The target is a thiamine-binding protein domain-containing protein from Alphaproteobacteria, possibly a single domain of it: MKVELIIPALDNDGSDNSAVIEAAIKSFCKLYGGATVYEASGYWVNDAGHLYEDAVKVLVSAATKKEEAKEQLRGLAREVLAVTDQEAVFLSVGGEAEIIE

The starting binder is a nanobody of 120 residues: EVQLLESGGGLVQPGGSLRLSCAASGFTISKSSMSWVRQAPGKGPEWVSAIDHSGGRTDYADSVKGRFTISRDNSKNTLYLQMNSLRAEDTAVYYCAKDIFIYSNDGDYRGQGTLVTVSS

In silico complex, binder last:
Amino acid sequence: MKVELIIPALDNDGSDNSAVIEAAIKSFCKLYGGATVYEASGYWVNDAGHLYEDAVKVLVSAATKKEEAKEQLRGLAREVLAVTDQEAVFLSVGGEAEIIE
Amino acid sequence: EVQLLESGGGLVQPGGSLRLSCAASGFTISKSSMSWVRQAPGKGPEWVSAIDHSGGRTDYADSVKGRFTISRDNSKNTLYLQMNSLRAEDTAVYYCAKDIFIYSNDGDYRGQGTLVTVSS
């Protein structure tokens, strides 16, 4: 099954997340045996109704044990929250999306 | 500037115990993973253990599993390594390192290290 993690290229204060993304790639290689990375645009609307766009990196790999993969990816998502100013991190395992806050 | 200061090493007999400390300054350890690496005389560095930002996830080299325990006290900005059942092969200089993630293996040996000698 597919595992996915999304990390914005820039933090909310404008600082560069490239070191965080590189560390996440290494973590995917350790946990899942490799990583494919896509560049994408993320869009969201704030509470005031304003539309924002962020450049993001989408990390993709494959796993065989769904619950194990979920716990591993949740752990990594929490680490992303700890080192960034993000309020939430998106992940997906086997097509089941989850937002970690 | 990021600084790491290891302490707690010494001479101990086989089967003994030591607790190493790593005092961090210039950053808040609660925002990063931390690890211990050791270097025995004439050998290359060997990863020993790592702990995530909260202490909820830990990992150990097979050679130390069941004998060593990594821990952190974020309120003191300090990392610990409890070493029990010490063996001669544990003799090394021990360094702590700052990592981005527990599995990213991007640690940096920032301190001078602390020497552990296990000898009868």
């Amino acid at each position: 099954m597919k595992v996915e993690l999304i990390i914005p290229a820039l933090d909310n204060d404008g600082s560069d997340n490239s070191a965080v993304i590189e560390a996440a790639i290494k973590s995917f290689c350790k946990l899942y045996g490799g990583a494919t990375v896509y560049e994408a645009s993320g869009y969201w609307v704030n509470d005031a109704g304003h539309l924002y766009e962020d450049a993001v990196k989408v990390l993709v790999s494959a796993a065989t044990k769904k619950e194990e993969a979920k716990e591993q990816l949740r752990g990594l998502a929490r680490e992303v929250l700890a080192v960034t100013d993000q309020e939430a991190v998106f992940l997906s395992v086997g097509g089941e999306a989850e937002i970690i806050e | 500037e990021v600084q790491l200061l290891e302490s707690g090493g010494g001479l101990v007999q086989p089967g003994g115990s030591l607790r190493l400390s790593c005092a961090a300054s210039g950053f808040t350890i609660s925002k990063s993973s931390m690890s211990w690496v050791r270097q025995a005389p004439g050998k290359g560095p060997e990863w020993v253990s790592a702990i995530d930002h909260s202490g909820g996830r830990t990992d150990y080299a097979d050679s130390v599993k069941g004998r060593f325990t990594i821990s952190r006290d974020n309120s003191k900005n300090t990392l610990y390594l409890q070493m029990n059942s010490l063996r001669a092969e544990d003799t090394a200089v021990y360094y702590c390192a700052k990592d981005i993630f527990i599995y990213s293996n991007d640690g940096d040996y920032r301190g001078q290290g602390t020497l552990v000698t296990v000898s009868s």

The site is a helical surface spanning target residues Ala19 to Leu31 and Gln72 to Val83. It is largely hydrophobic, but includes the charged Lys26, Lys30, Arg78 and Glu79. The binder's CDR3 loop touches both stretches, while CDR1 and CDR2 meet the second. Residues are numbered sequentially along each chain, not by an antibody scheme.

All structures and binding effects described here are computed rather than measured. Each variant makes one change to the running best, initially the starting design, and is compared with it.

## Variant 1: Y103N

Tyr103 in CDR3 lies against the target's Ser27, Lys30 and Leu31. Replacing it with asparagine gives a far poorer predicted binder. No reliable pose emerges, plausibly because a small amide cannot cover the surface that the ring does.

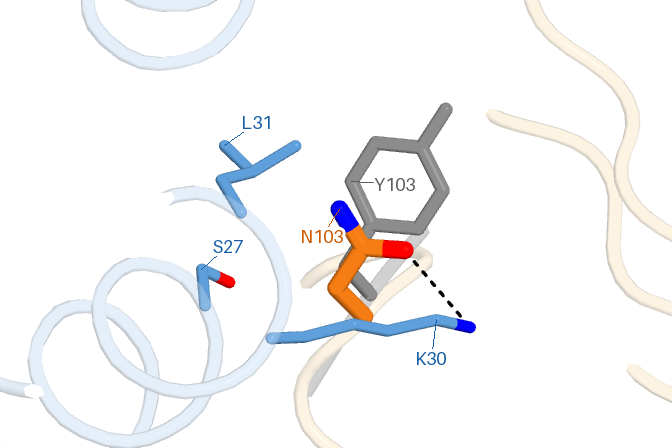
Y103N beside target Ser27, Lys30 and Leu31, with the old side chain gray, the new one orange and target residues blue. Only one of the repeated predictions is pictured each time, with dashes for its possible hydrogen bonds; the text follows the consensus of the predictions, so the two can differ.

## Variant 2: S32Y

Ser32 in CDR1, which has no steady contact with the target, becomes tyrosine. The change is predicted to improve binding and is carried forward. The ring reaches target Val83, and binder Asp106 gains a salt bridge with target Lys26. Both the added hydrophobic contact and the ion pair may contribute.

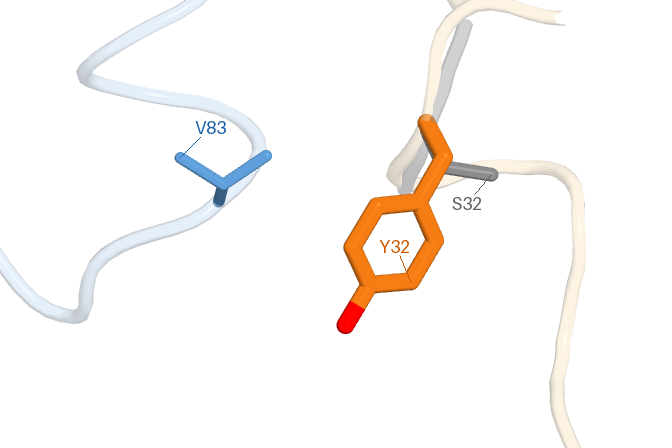
S32Y beside target Val83.

## Variant 3: S104T

In the running best, Ser104 of CDR3 touches target Ala23 and Lys26. Threonine here is strongly disfavored by the calculation. It retains only Ala23, while binder Phe101 loses target Val83 and binder Ile102 no longer rests against target Glu79. The extra methyl group may displace the loop.

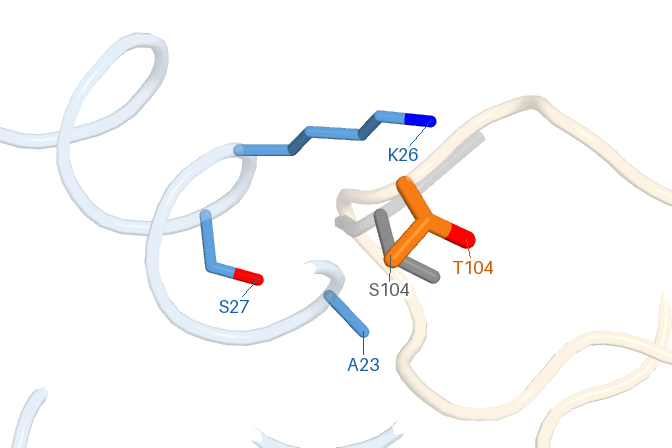
S104T with target Ala23, Lys26 and Ser27.

## Variant 4: I29F

Ile29 in CDR1, which makes no consistent target contact, becomes phenylalanine. This variant is a better predicted binder and becomes the running best. Phe29 has no steady contact either, so the contacts do not explain the gain. An effect on the shape of CDR1 is possible.

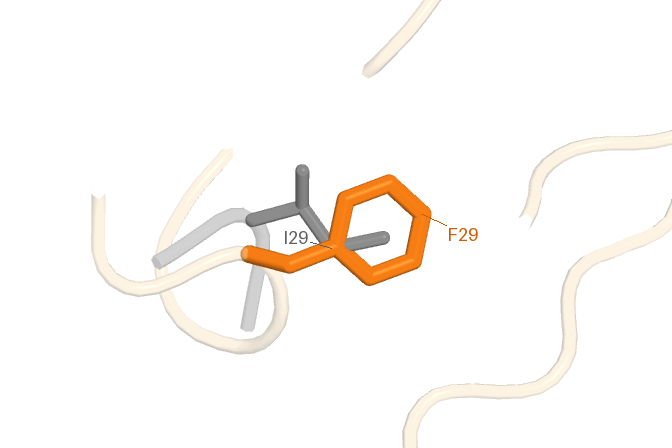
I29F, with no target residue near enough to draw.

## Variant 5: Y103S

Serine replaces binder Tyr103, removing the ring from target Ser27, Lys30 and Leu31. Predicted binding is greatly impaired. Ser103 touches Leu31 and hydrogen-bonds to Ser27, which also gains a backbone hydrogen bond with binder Ser104. However, the Lys30 contact disappears and binder Phe101 loses target Val83. The new bonds apparently cannot repay the lost packing.

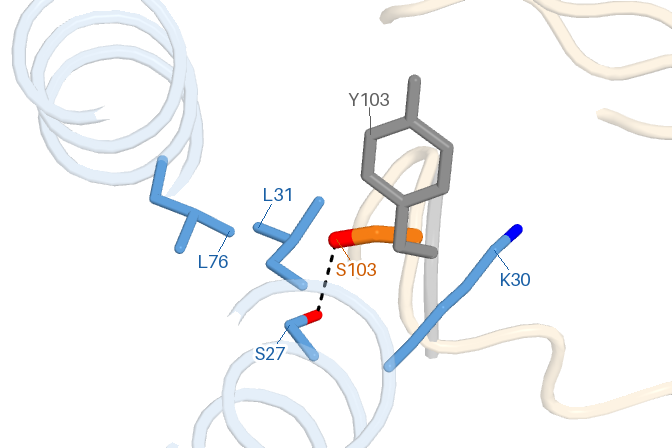
Y103S with target Ser27, Lys30, Leu31 and Leu76.

## Variant 6: F101V

Phe101 in CDR3 nestles among target Val20, Ala23, Ala24, Leu76, Glu79, Val80 and Val83. With valine in its place, the nanobody is a much poorer predicted binder and cannot be placed with confidence. Valine is hydrophobic, but probably too short to fill the space between the helices.

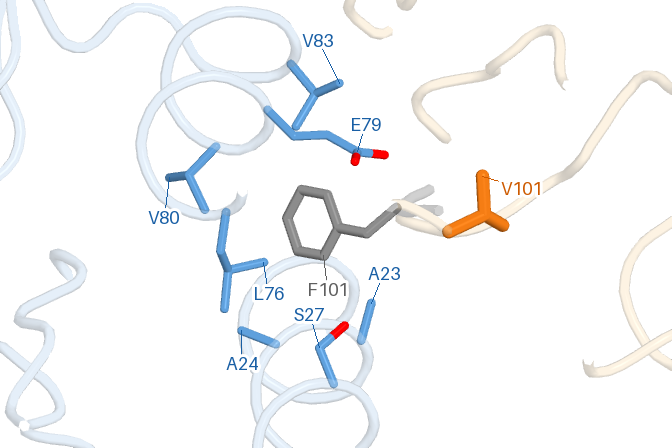
F101V among target Ala23, Ala24, Leu76, Glu79, Val80 and Val83.

## Variant 7: H53R

His53 in CDR2, resting against target Arg78, Glu79 and Ala82, becomes arginine. The calculation strongly disfavors the change and yields no dependable pose. Although arginine could in principle pair with Glu79, it may be too long for this position or be repelled by Arg78.

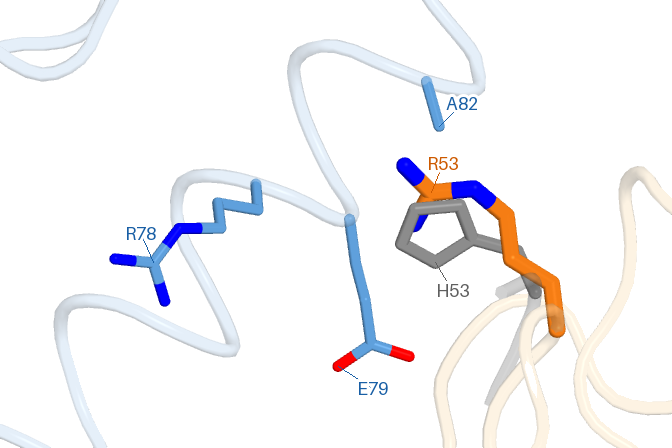
H53R with target Arg78, Glu79 and Ala82.

## Variant 8: F101I

Isoleucine replaces binder Phe101, whose ring bridges the target helices. This is predicted to impair binding severely. Ile101 touches only target Ala23, Ala24 and Glu79. Binder Ile100 gains target Val20 and binder Ile102 gains a backbone hydrogen bond to target Ser27, but binder Arg57 loses its bond to the backbone of target Gly75. The rearrangement seems unable to make up for the missing ring.

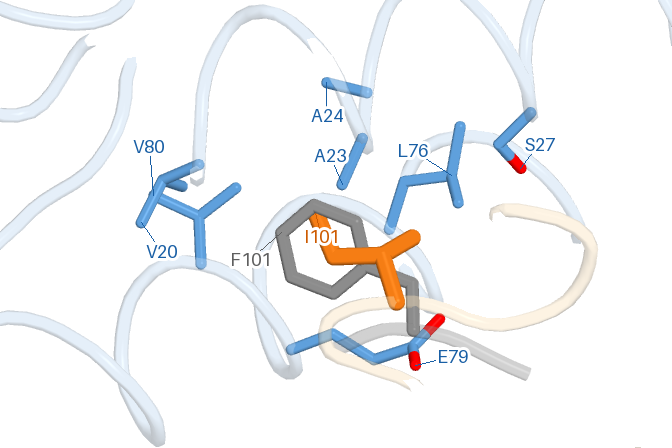
F101I among target Val20, Ala23, Ala24, Leu76, Glu79 and Val80.

## Variant 9: Y103E

Binder Tyr103, over target Ser27, Lys30 and Leu31, becomes glutamate. The result is a far poorer predicted binder. Glu103 touches the same residues but brings a negative charge near target Glu79, and binder Arg57 loses its hydrogen bond to target Gly75. Repulsion probably compounds the loss of the aromatic surface.

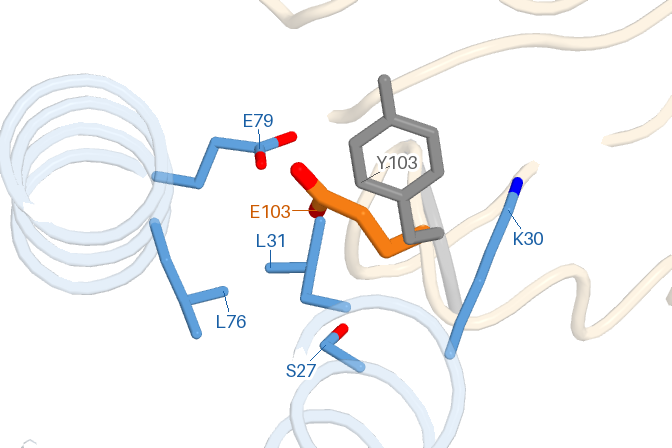
Y103E with target Ser27, Lys30, Leu31 and Glu79.

## Variant 10: Y103T

Threonine takes the place of binder Tyr103 against target Ser27, Lys30 and Leu31. The calculation disfavors it, though less than serine. The contacts shift as they do with serine, gaining hydrogen bonds to target Ser27 while losing Lys30 and binder Phe101's contact with target Val83. They do not explain the milder penalty, though the methyl group may restore some nonpolar surface.

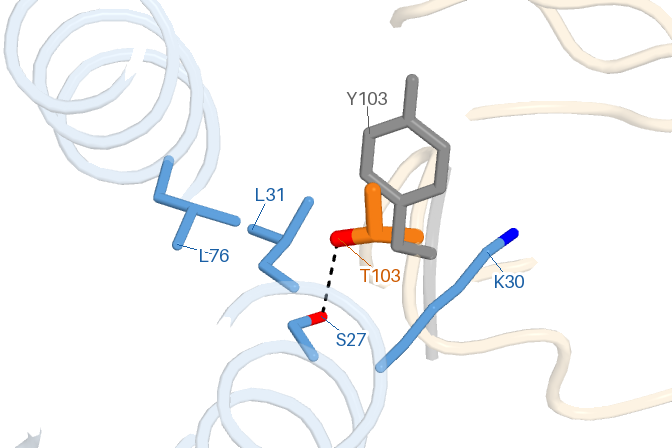
Y103T with target Ser27, Lys30, Leu31 and Leu76.

## Variant 11: S33A

Ser33 in CDR1 hydrogen-bonds to target Glu79. Changing it to alanine is favored by the calculation, and S33A joins S32Y and I29F in the running best. Ala33 only grazes Glu79, so no new contact accounts for the gain. Perhaps the hydrogen bond does not repay the cost of removing water from the hydroxyl.

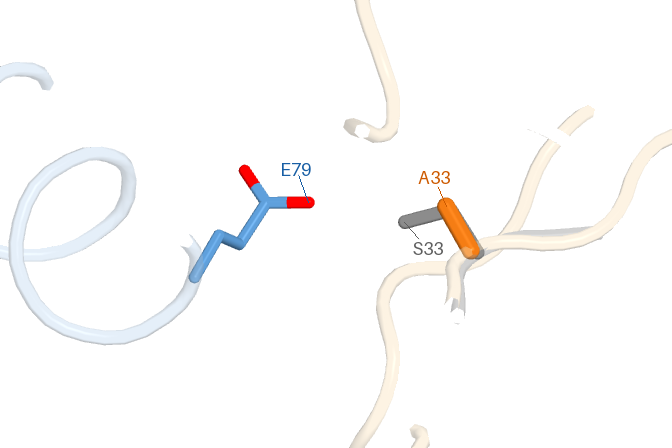
S33A beside target Glu79.

## Variant 12: I100Y

Ile100 in CDR3, touching target Ala19 and Ala23, becomes tyrosine. Predicted binding is essentially unchanged, and isoleucine stays. Tyr100 keeps those contacts and adds target Val20 and Val83. Since binder Phe101 already touches both, the extra coverage may be redundant.

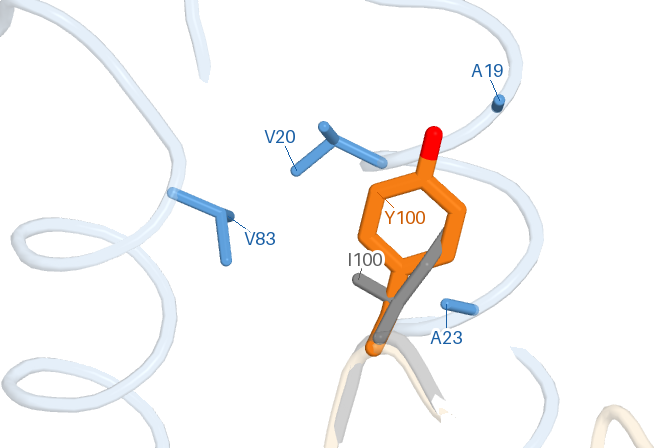
I100Y with target Ala19, Val20, Ala23 and Val83.

## Variant 13: K31T

Lys31 in CDR1 leans on target Ala82 in the running best. Threonine here makes a poorer predicted binder. It still touches Ala82, so the contacts leave the loss unexplained, although lysine's reach or charge may matter.

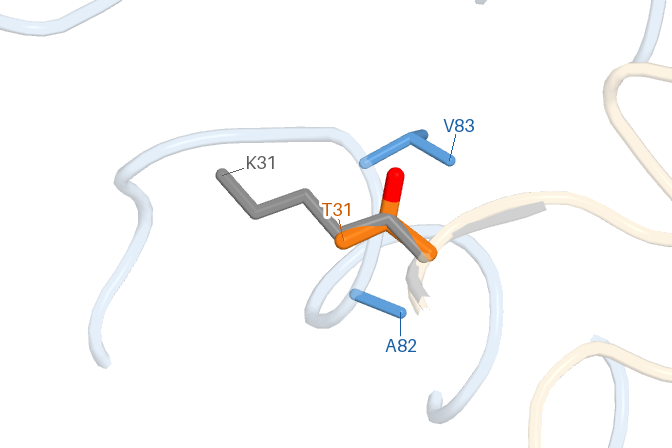
K31T beside target Ala82 and Val83.

## Variant 14: I102R

Ile102 in CDR3 lies against target Glu79 and hydrogen-bonds to it through the binder backbone. Arginine in its place is predicted to impair binding greatly. The hydrogen bond survives, but the packing is lost and no salt bridge appears. Nonpolar fit seems more useful here than an opposite charge.

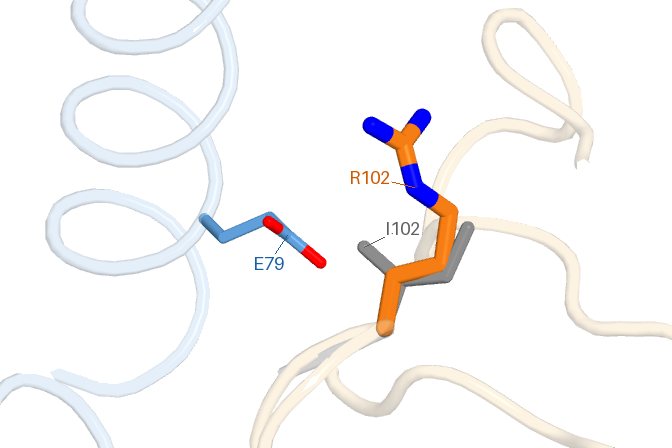
I102R beside target Glu79.

## Variant 15: H53E

Glutamate replaces binder His53 next to target Arg78, Glu79 and Ala82. This variant is a much poorer predicted binder. Glu53 touches Glu79 and Ala82 but loses Arg78, its potential salt-bridge partner. Repulsion from Glu79 probably adds to the cost of removing the compact ring.

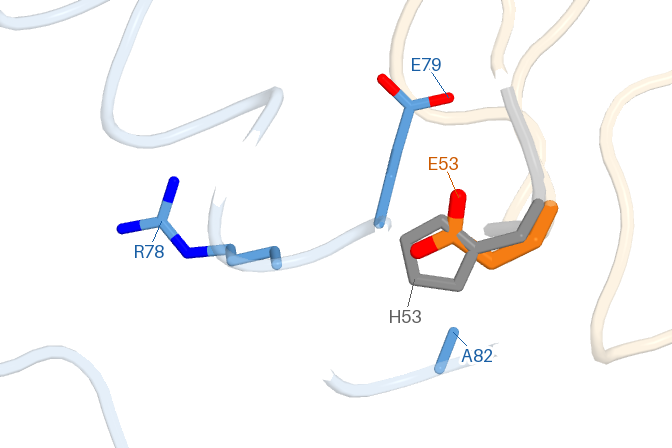
H53E with target Arg78, Glu79 and Ala82.

## Variant 16: F101H

Binder Phe101, seated in the mostly hydrophobic pocket between the target helices, becomes histidine. The calculation heavily disfavors this change. The nanobody adopts a different pose, in which His101 touches only target Ala23. A ring alone appears insufficient when it is smaller and more polar.

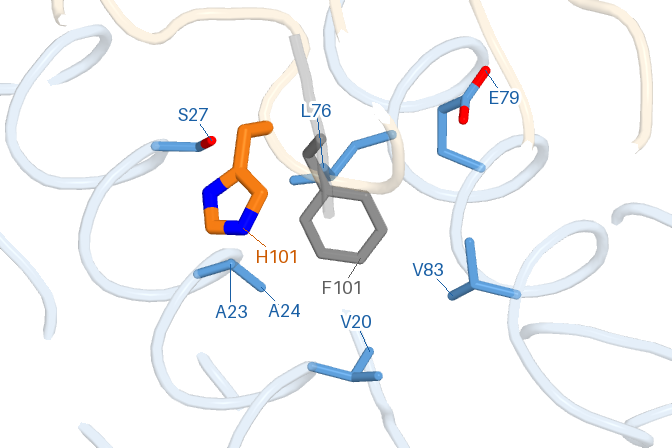
F101H with target Val20, Ala23, Ala24, Leu76, Glu79 and Val83.

## Variant 17: H53R

Arginine replaces binder His53 against target Arg78, Glu79 and Ala82, this time with S33A present. Predicted binding is again sharply impaired. Arg53 keeps only Ala82, which binder Lys31 ceases to touch, while binder Asp59 gains a salt bridge with target Lys30. That ion pair apparently cannot offset the poorer local fit.

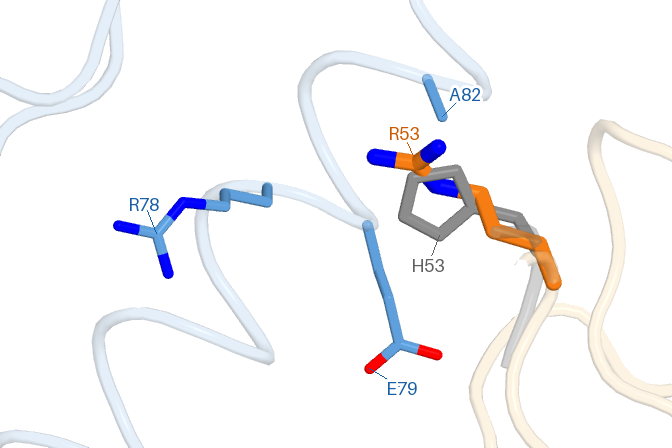
H53R beside target Arg78, Glu79 and Ala82.

## Variant 18: I102K

Binder Ile102, with its packing and backbone hydrogen bond to target Glu79, becomes lysine. The variant is a far poorer predicted binder, and its pose is uncertain. As with arginine, a long charged side chain seems a poor substitute for a branched hydrophobic one.

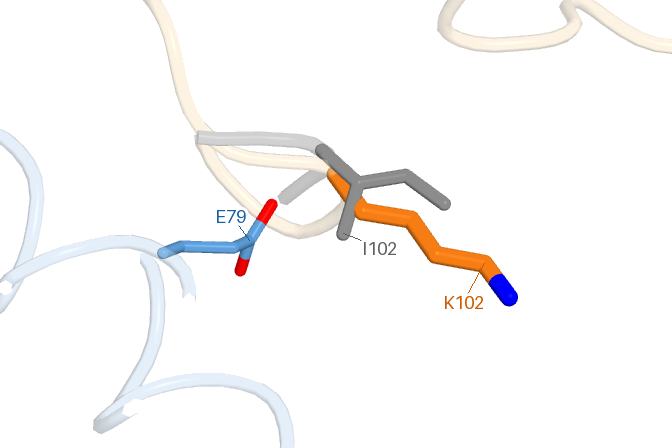
I102K beside target Glu79.

## The final design and the target's preferences

The best design overall carries I29F, S32Y and S33A, and is a far better predicted binder than the start, with a confidently modelled interface. Its sequence is: EVQLLESGGGLVQPGGSLRLSCAASGFTFSKYAMSWVRQAPGKGPEWVSAIDHSGGRTDYADSVKGRFTISRDNSKNTLYLQMNSLRAEDTAVYYCAKDIFIYSNDGDYRGQGTLVTVSS

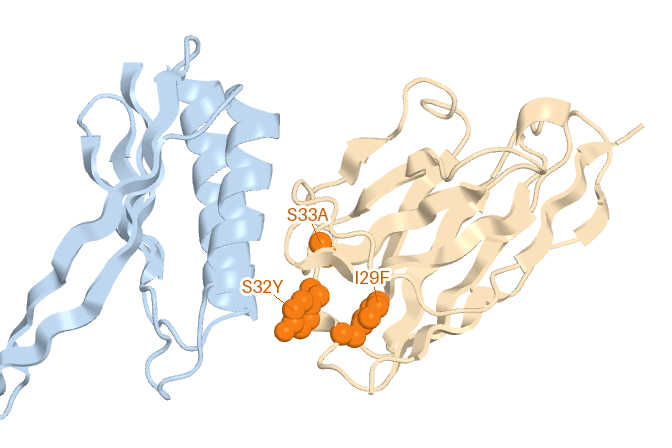
The final complex, with the target pale blue, the binder pale orange and the side chains that differ from the start as orange spheres.

The predictions favor an interface built around CDR3. Binder Phe101 supplies a large nonpolar ring between the helices, and binder Tyr103 lays another ring over target Ser27, Lys30 and Leu31. Hydrophobic Ile102 of the binder fits against target Glu79, small serine is preferred to threonine at binder position 104, and position 100 accepts isoleucine or tyrosine.

Around this core, the calculation favors binder His53 beside target Arg78 and Glu79, binder Tyr32 on target Val83, and binder Lys31 on target Ala82. It also prefers Phe29 and Ala33 in CDR1, despite their having little or no direct contact. Binder Arg57 touches target Gly75 and binder Asp106 pairs with target Lys26, though neither position is varied.

The changes to avoid, according to these predictions, are smaller or more polar replacements for the rings at binder positions 101 and 103, long cationic side chains at 53 or 102, and glutamate near target Glu79. New hydrogen bonds and salt bridges do not compensate in these models when the central packing is lost.